Editing a nanobody against a bacterial plasmid stabilization protein

Our target is a bacterial plasmid stabilization protein: MQVEFLEKFNRDLEKISNNVLKSALVKVIERIEKANSIFEISNVKKLSGHKSAYRIRIGDYRVGIFIDGDFIQFGRIAHRKDIYKIFP

Our starting binder is this nanobody, numbered sequentially along its chain: EVQLVESGGGLVQPGGSLTLSCAASGFTIRYSFMAWYRQAPGKKRELVAGIIVADLAYYMDSVKGRFTISRDNAKNSVYLQMNSLRAEDTAVYYCATTGYPNSPRRWVWGQGTLVTVSS

Predicted complex (target, then binder):
């Protein structure tokens, strides 16, 4: 699938100093690049009331994504306590 | 006027090494997703490696451990170090980005640089 990284995601990620999270994020990105469908990715949840918004769980963090066909946009990344305040 | 210019391609024997360079202009690469793609004759263009903010890099399985993507923000350039080259690495290599602005699906591509791995 084809990945894109939105500006707010980049700003969120730049503020995070957690190296374990960053390593796990890289592995998730690699899996998405190889995948033919988001259903091949574990720990993904569709958000109720939103057409194209999903969350990926990585430990205590959540990655908010939008999906449109083969295109996946990384929108936000935050701690699980905070992601619902900013995503979608 | 976002532009990417690749260089460093050439003919190399199996097991050899090359370094590809991609000079960017019209935007600063510090905050951009930058990638190397390749296209072999008769094949679809495929991702080789990507680099995002905080210098996080990722690779396709076929090149992992052999290729390294890096960037130099001061020179506004991205590099691909290719080691242990194989015949299947023969392709035109492209530098690519979605640019500096948050503009999904507005991809910018370089003209490509040819890498030939041949005995």
């Amino acid at each position: 699938m084809q990945v894109e990284f939105l500006e707010k995601f980049n700003r969120d990620l730049e503020k995070i100093s957690n190296n374990v999270l960053k390593s796990a994020l890289v592995k998730v990105i690699e899996r998405i690049e190889k995948a033919n469908s988001i259903f091949e990715i574990s720990n993904v949840k569709k958000l109720s009331g939103h057409k194209s918004a999903y969350r990926i769980r990585i430990g205590d963090y959540r990655v908010g994504i939008f999906i449109d066909g083969d295109f996946i946009q990384f929108g936000r990344i935050a701690h699980r306590k905070d992601i619902y305040k900013i995503f979608p | 006027e976002v532009q990417l210019v690749e260089s460093g391609g050439g003919l190399v024997q199996p097991g050899g090494s090359l370094t590809l360079s991609c000079a960017a202009s019209g935007f600063t690469i510090r905050y951009s997703f930058m990638a190397w793609y390749r296209q072999a004759p008769g094949k679809k263009r495929e991702l080789v490696a990507g680099i995002i903010v905080a210098d996080l890099a990722y690779y396709m399985d076929s090149v992992k451990g052999r290729f390294t993507i890096s960037r130099d923000n001061a020179k506004n350039s991205v590099y691909l170090q290719m080691n242990s080259l194989r015949a299947e690495d023969t392709a035109v290599y492209y530098c690519a980005t979605t640019g500096y602005p948050n503009s999904p699906r507005r991809w910018v591509w370089g003209q490509g640089t040819l890498v030939t791995v041949s005995s």

Every structure and every effect on binding described here is computed, not measured.

We begin with F33I+N102R, in the binder's CDR1 and CDR3 loops. For this variant, predicted binding deteriorates sharply from the starting design, which is our reference. Isoleucine still touches target F5, while position 102 gives up a faint contact with target E7. Elsewhere, binder Y58 gains contact with F5, but Y58 and R105 lose hydrogen bonds to target E33 and E4. The smaller side chain at 33 may let the interface shift, though we cannot separate the two edits.

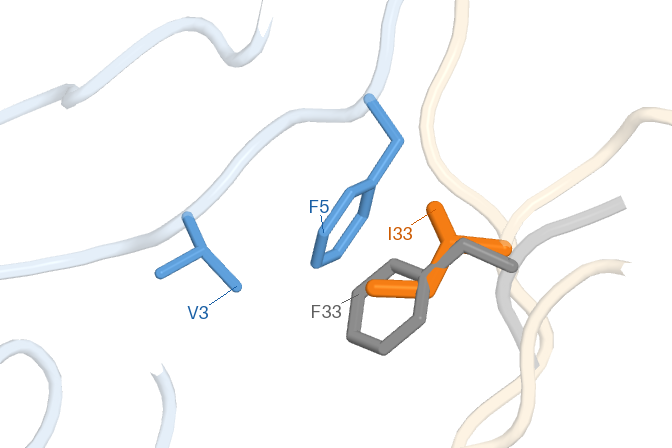
F33I beside target V3 and F5, with the old side chain gray, the new one orange and target residues blue. Only one of the repeated predictions is pictured each time, with dashes for its possible hydrogen bonds; the text follows the consensus of the predictions, so the two can differ.

The V53L candidate, edited in CDR2 and modelled with the target, seems no different as a binder. Leucine keeps target L13 and E14 but lets go of N10. Binder Y31 gains contacts while Y59 loses a backbone hydrogen bond, so the changes may offset each other.

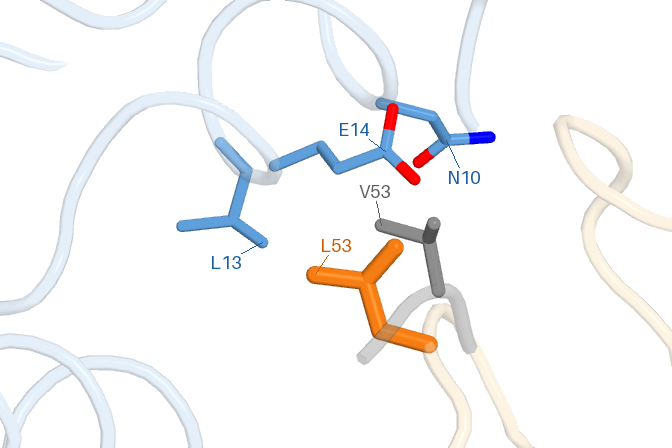
V53L beside target N10, L13 and E14.

If A54D is introduced into CDR2, binding is expected to stay about the same. Alanine only grazes target K22, and aspartate, despite its complementary charge, forms no lasting contact.

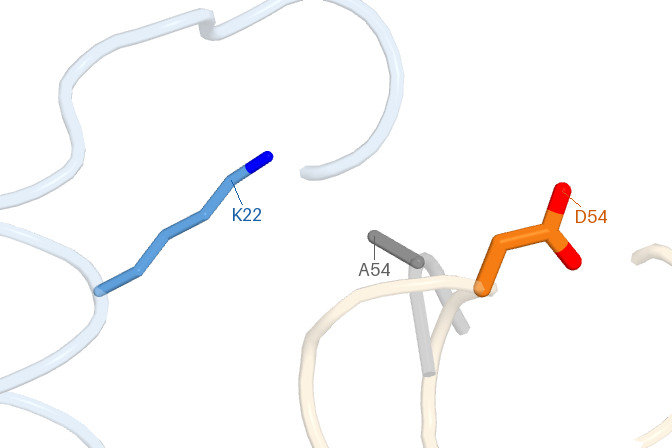
A54D beside target K22.

For I52L, also in CDR2, predicted binding is essentially unchanged. Leucine still rests on target F5 and also reaches I29. Either hydrophobic shape appears to suit this patch.

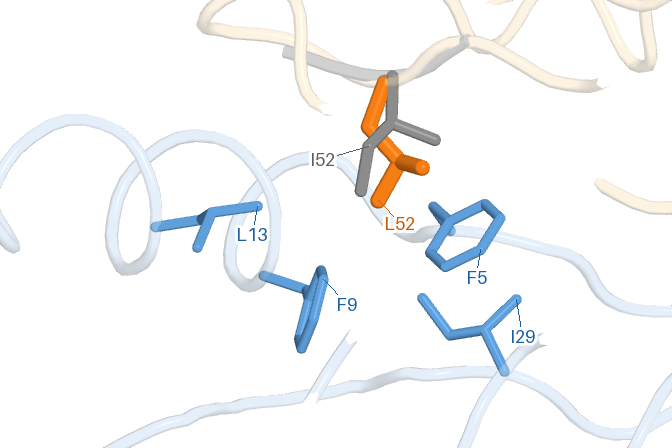
I52L among target F5, F9, L13 and I29.

The P104I candidate, in CDR3, is modelled to bind much like the reference. Proline brushes target E4, L6 and Q73. Isoleucine settles against the last two, without evident benefit.

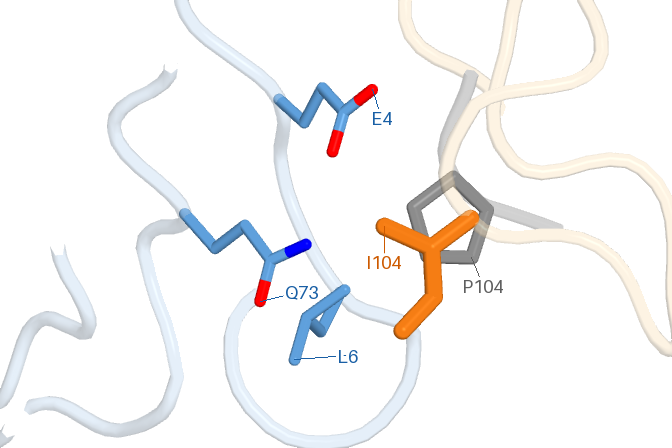
P104I beside target E4, L6 and Q73.

If we put N102E into the same loop, computed binding holds level. Asparagine hardly reaches target E7, and glutamate finds no stable partner, suggesting that this position contributes little.

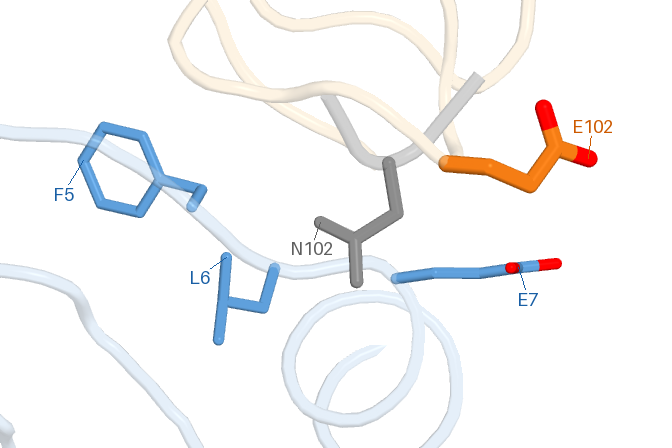
N102E near target F5, L6 and E7.

For L56Q+Y59K, both in CDR2, predicted binding falls steeply. In the reference, L56 lies against target L13, K22 and V26, and the backbone of Y59 hydrogen bonds to target E30. This candidate cannot be placed reliably on the target, so we have no new contacts to read. A polar glutamine on a largely hydrophobic patch is a plausible cause, but the lysine may contribute.

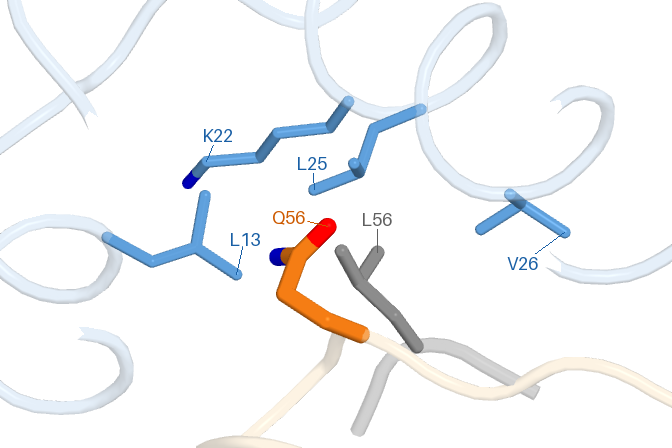
L56Q with target L13, K22, L25 and V26.

The Y31F+Y59F candidate, spanning CDR1 and CDR2, seems an equivalent binder when modelled. Position 31 still leans on target E14, and the two positions keep their hydrogen bonds to target N10 and E30. Those bonds use the binder's backbone, which probably explains why both hydroxyls can go.

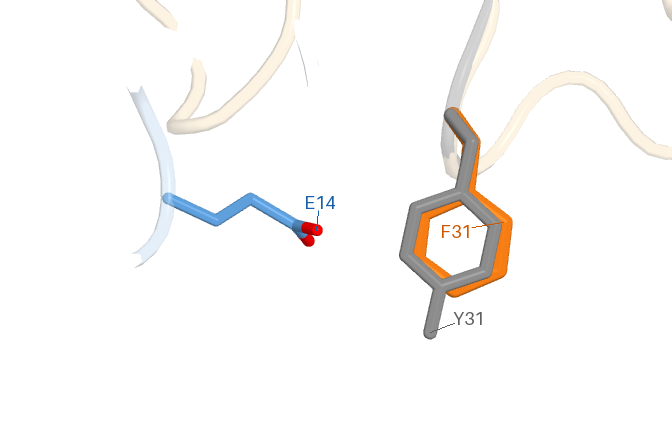
Y31F beside target E14.

If N102H is introduced into CDR3, binding is again expected to stay about the same. The marginal contact with target E7 disappears, and histidine establishes nothing in its place.

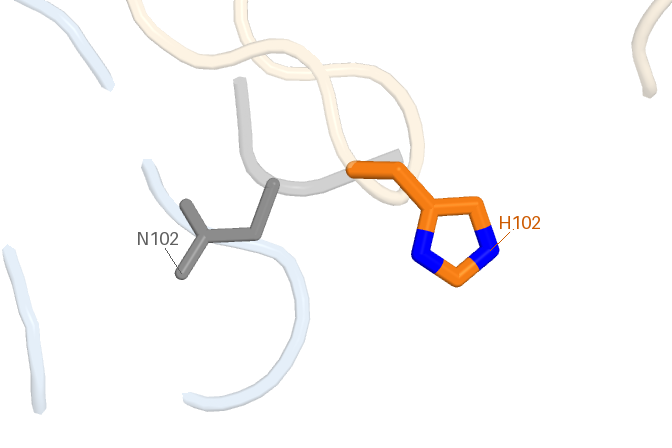
N102H, with the old binder laid onto the new pose and no target residue close enough to draw.

For V53T, in CDR2, computed binding hardly moves. The more polar threonine keeps target L13 but loses N10 and E14, and binder Y59 loses its backbone hydrogen bond. Perhaps in compensation, binder D55 forms a salt bridge with target K22, and binder Y31 packs more broadly.

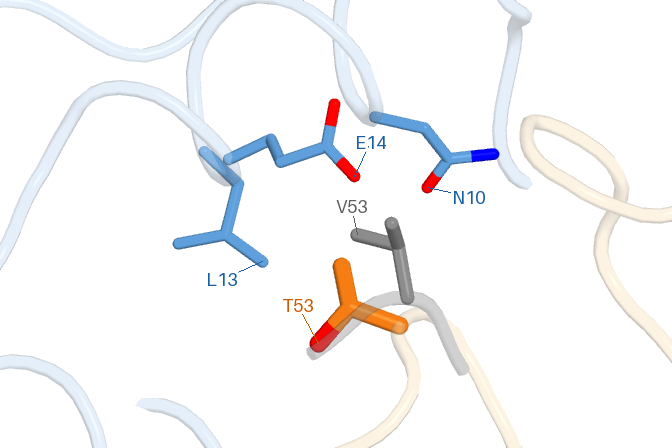
V53T beside target N10, L13 and E14.

The Y31R candidate, in CDR1, is modelled as a stronger binder. Tyrosine lies against target E14, and arginine keeps that packing while adding a salt bridge, although the backbone hydrogen bond to target N10 drops out. A long, positively charged side chain seems well suited to this acidic spot on the helix. We carry Y31R forward as the reference.

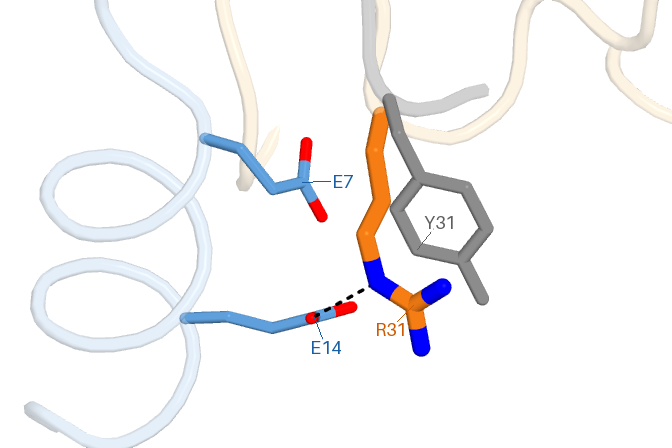
Y31R beside target E7 and E14.

If L56W is now introduced into CDR2, binding is predicted to weaken greatly. Tryptophan retains target L13 and K22 but trades V26 for L25. Binder I52 and W107 even gain contacts, so lost packing is no clear explanation. The large ring may simply fit poorly where leucine sat.

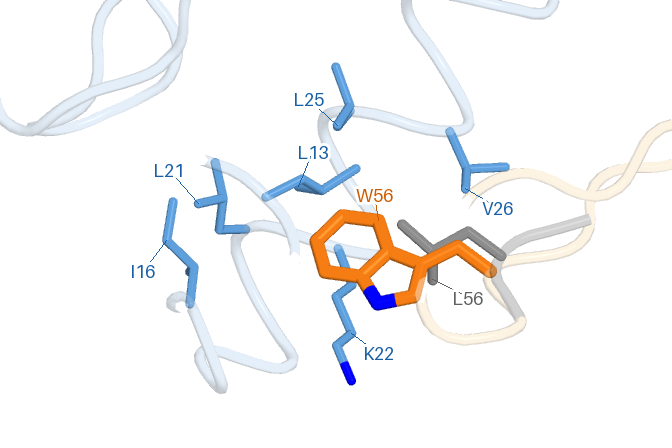
L56W among target L13, I16, L21, K22, L25 and V26.

For A54L, in the same loop, predicted binding improves. Where alanine only skims target K22, leucine nestles against L13, E14 and K22. Binder L56 gives up target L13, and binder Y59 loses its hydrogen bond to target E30. The gain probably comes from covering L13 and the carbon stems of the two charged residues, something aspartate is poorly suited to do. The reference becomes Y31R+A54L.

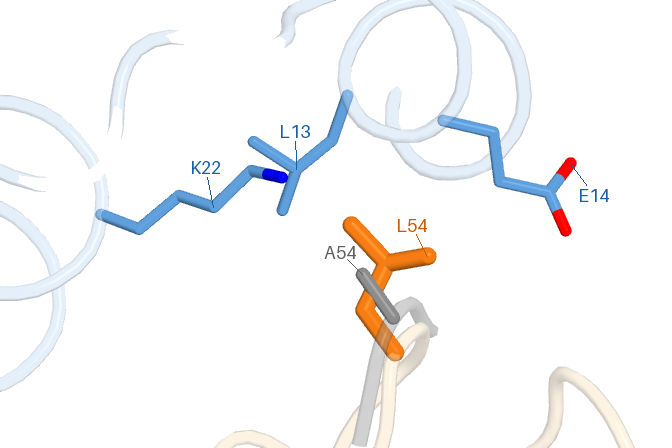
A54L beside target L13, E14 and K22.

The V53L+R105S candidate, spanning CDR2 and CDR3, is modelled as a far weaker binder. Position 53 loses target N10, and neighbouring L54 loses target E14. Serine abandons R105's backbone hydrogen bond to target E4, its salt bridge with D68 and its packing on F71, although binder R106 steps in to pair with both acids. Binder R31 also sits near the like charge of target R11. V53L was harmless before leucine arrived at 54, so crowding is possible, but neither edit can be singled out.

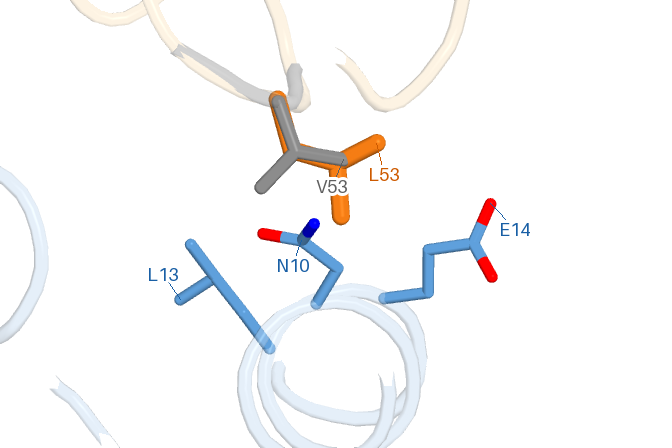
V53L with target N10, L13 and E14.

If P104I is introduced into this reference, binding is expected to stay about the same. Isoleucine, like proline, only brushes target E4 and Q73. Binder R31 gains a salt bridge with target E7 but approaches target R11, so attraction and repulsion may cancel.

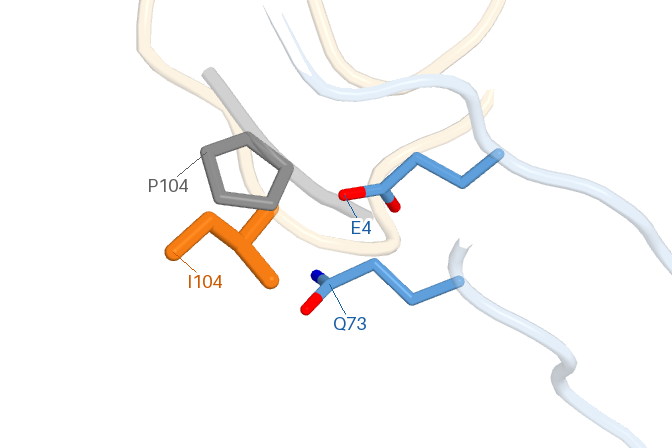
P104I beside target E4 and Q73.

For R105G, in CDR3, predicted binding is also about unchanged. Glycine loses the side-chain contacts with target D68 and F71, yet keeps the backbone hydrogen bond to E4. The arginine side chain therefore looks dispensable. That backbone bond, missing from the serine candidate, may matter more in this arrangement of the loop.

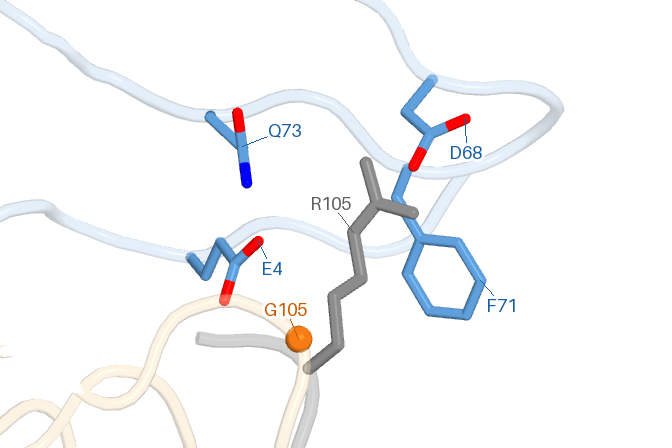
R105G near target E4, D68, F71 and Q73.

The Y100T+P104I candidate, with both edits in CDR3, is modelled as a stronger binder. Position 100 has no stable target contact before or after, and 104 loses even its faint ones, so the effect seems indirect. Binder T98 now hydrogen bonds to the backbone of target V3, and binder R106 forms salt bridges with target E4 and D68 as R105 releases them. P104I alone made no difference, which points to Y100T, by itself or with P104I, rearranging the loop. Both edits join the reference.

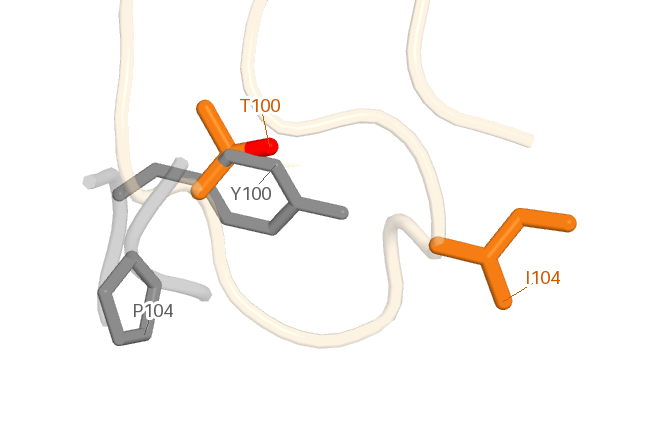
Y100T+P104I, with the old binder laid onto the new pose and no target residue close enough to draw.

If Y58F+R106S is introduced, in CDR2 and CDR3, binding is predicted to weaken. Phenylalanine keeps target I29 and E30 and reaches F5, but has no hydroxyl to bond with E33. Serine loses target E4, D68 and F71, with binder R105 partly filling in. Binder Y59 regains its hydrogen bond, while T98 and W107 lose theirs. Both edits remove polar interactions, and either could be responsible.

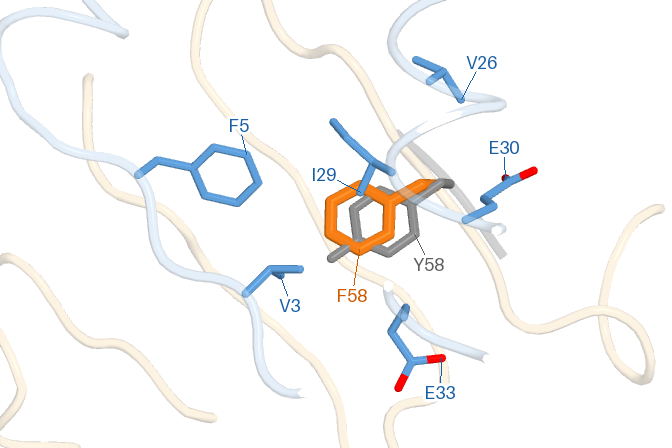
Y58F among target V3, F5, V26, I29, E30 and E33.

For V53Y, in CDR2, computed binding deteriorates sharply. Tyrosine adds a hydrogen bond to target E14 but leaves L13. Binder R31 and L54 both stop packing against E14, and L54 also loses target K22. Since leucine and threonine were each tolerated here in the starting design, the likely problem is a bulky ring displacing its neighbours.

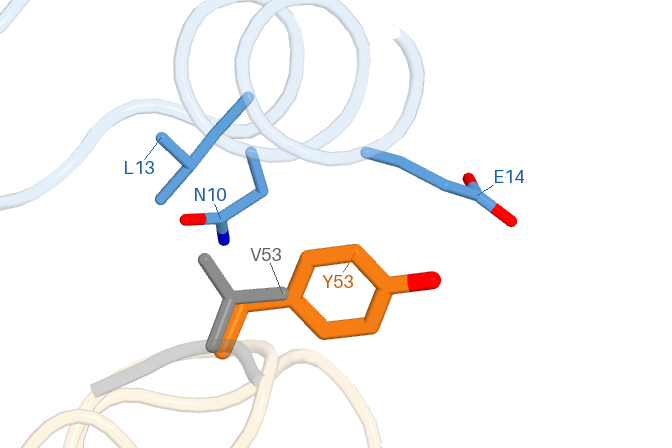
V53Y beside target N10, L13 and E14.

The best design overall is therefore Y31R+A54L+Y100T+P104I, with a confidently modelled interface and far better predicted binding than the start. Here is its sequence: EVQLVESGGGLVQPGGSLTLSCAASGFTIRRSFMAWYRQAPGKKRELVAGIIVLDLAYYMDSVKGRFTISRDNAKNSVYLQMNSLRAEDTAVYYCATTGTPNSIRRWVWGQGTLVTVSS

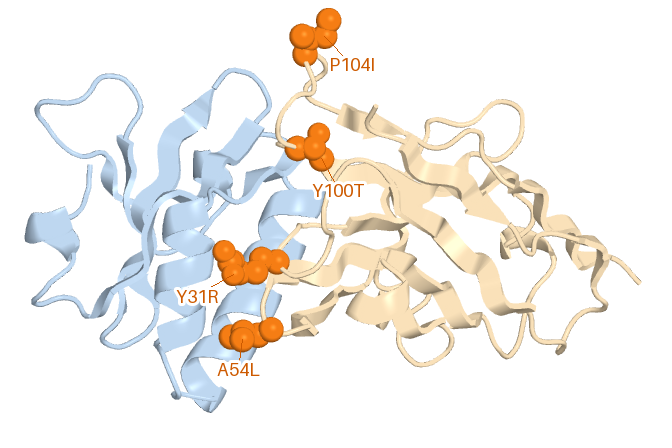
The final complex, with the target pale blue, the binder pale orange and the side chains that differ from the start as orange spheres.

So what does this target want from a binder? Along the helix bearing target E7, L13 and E14, the predictions favor arginine at binder position 31 to pair with the glutamates, a modest side chain such as valine at 53, and leucine at 54 to span L13, E14 and K22. They favor keeping leucine at 56, and phenylalanine at 33 with an aliphatic residue at 52 over target F5. Binder Y58 lies across target I29, E30 and E33, supported by framework L47 against E33 and by salt bridges from framework D61 and K64 to target K34 and E30.

Along the target's strands, the predictions favor a CDR3 arranged so that binder T98 reaches the backbone of target V3, binder R106 pairs with target E4 and D68, and binder W107 meets target Q2 and F71. Loop residues that make no contact themselves may help set that arrangement.

The predictions argue against large aromatic rings at 53 and 56. Less certainly, because the evidence comes from paired edits, they also disfavor a polar residue at 56 and the loss of the ring at 33, the hydroxyl at 58 or the charge at 106. An added contact is often not enough to improve predicted binding, so judge each edit also by what happens to its neighbours.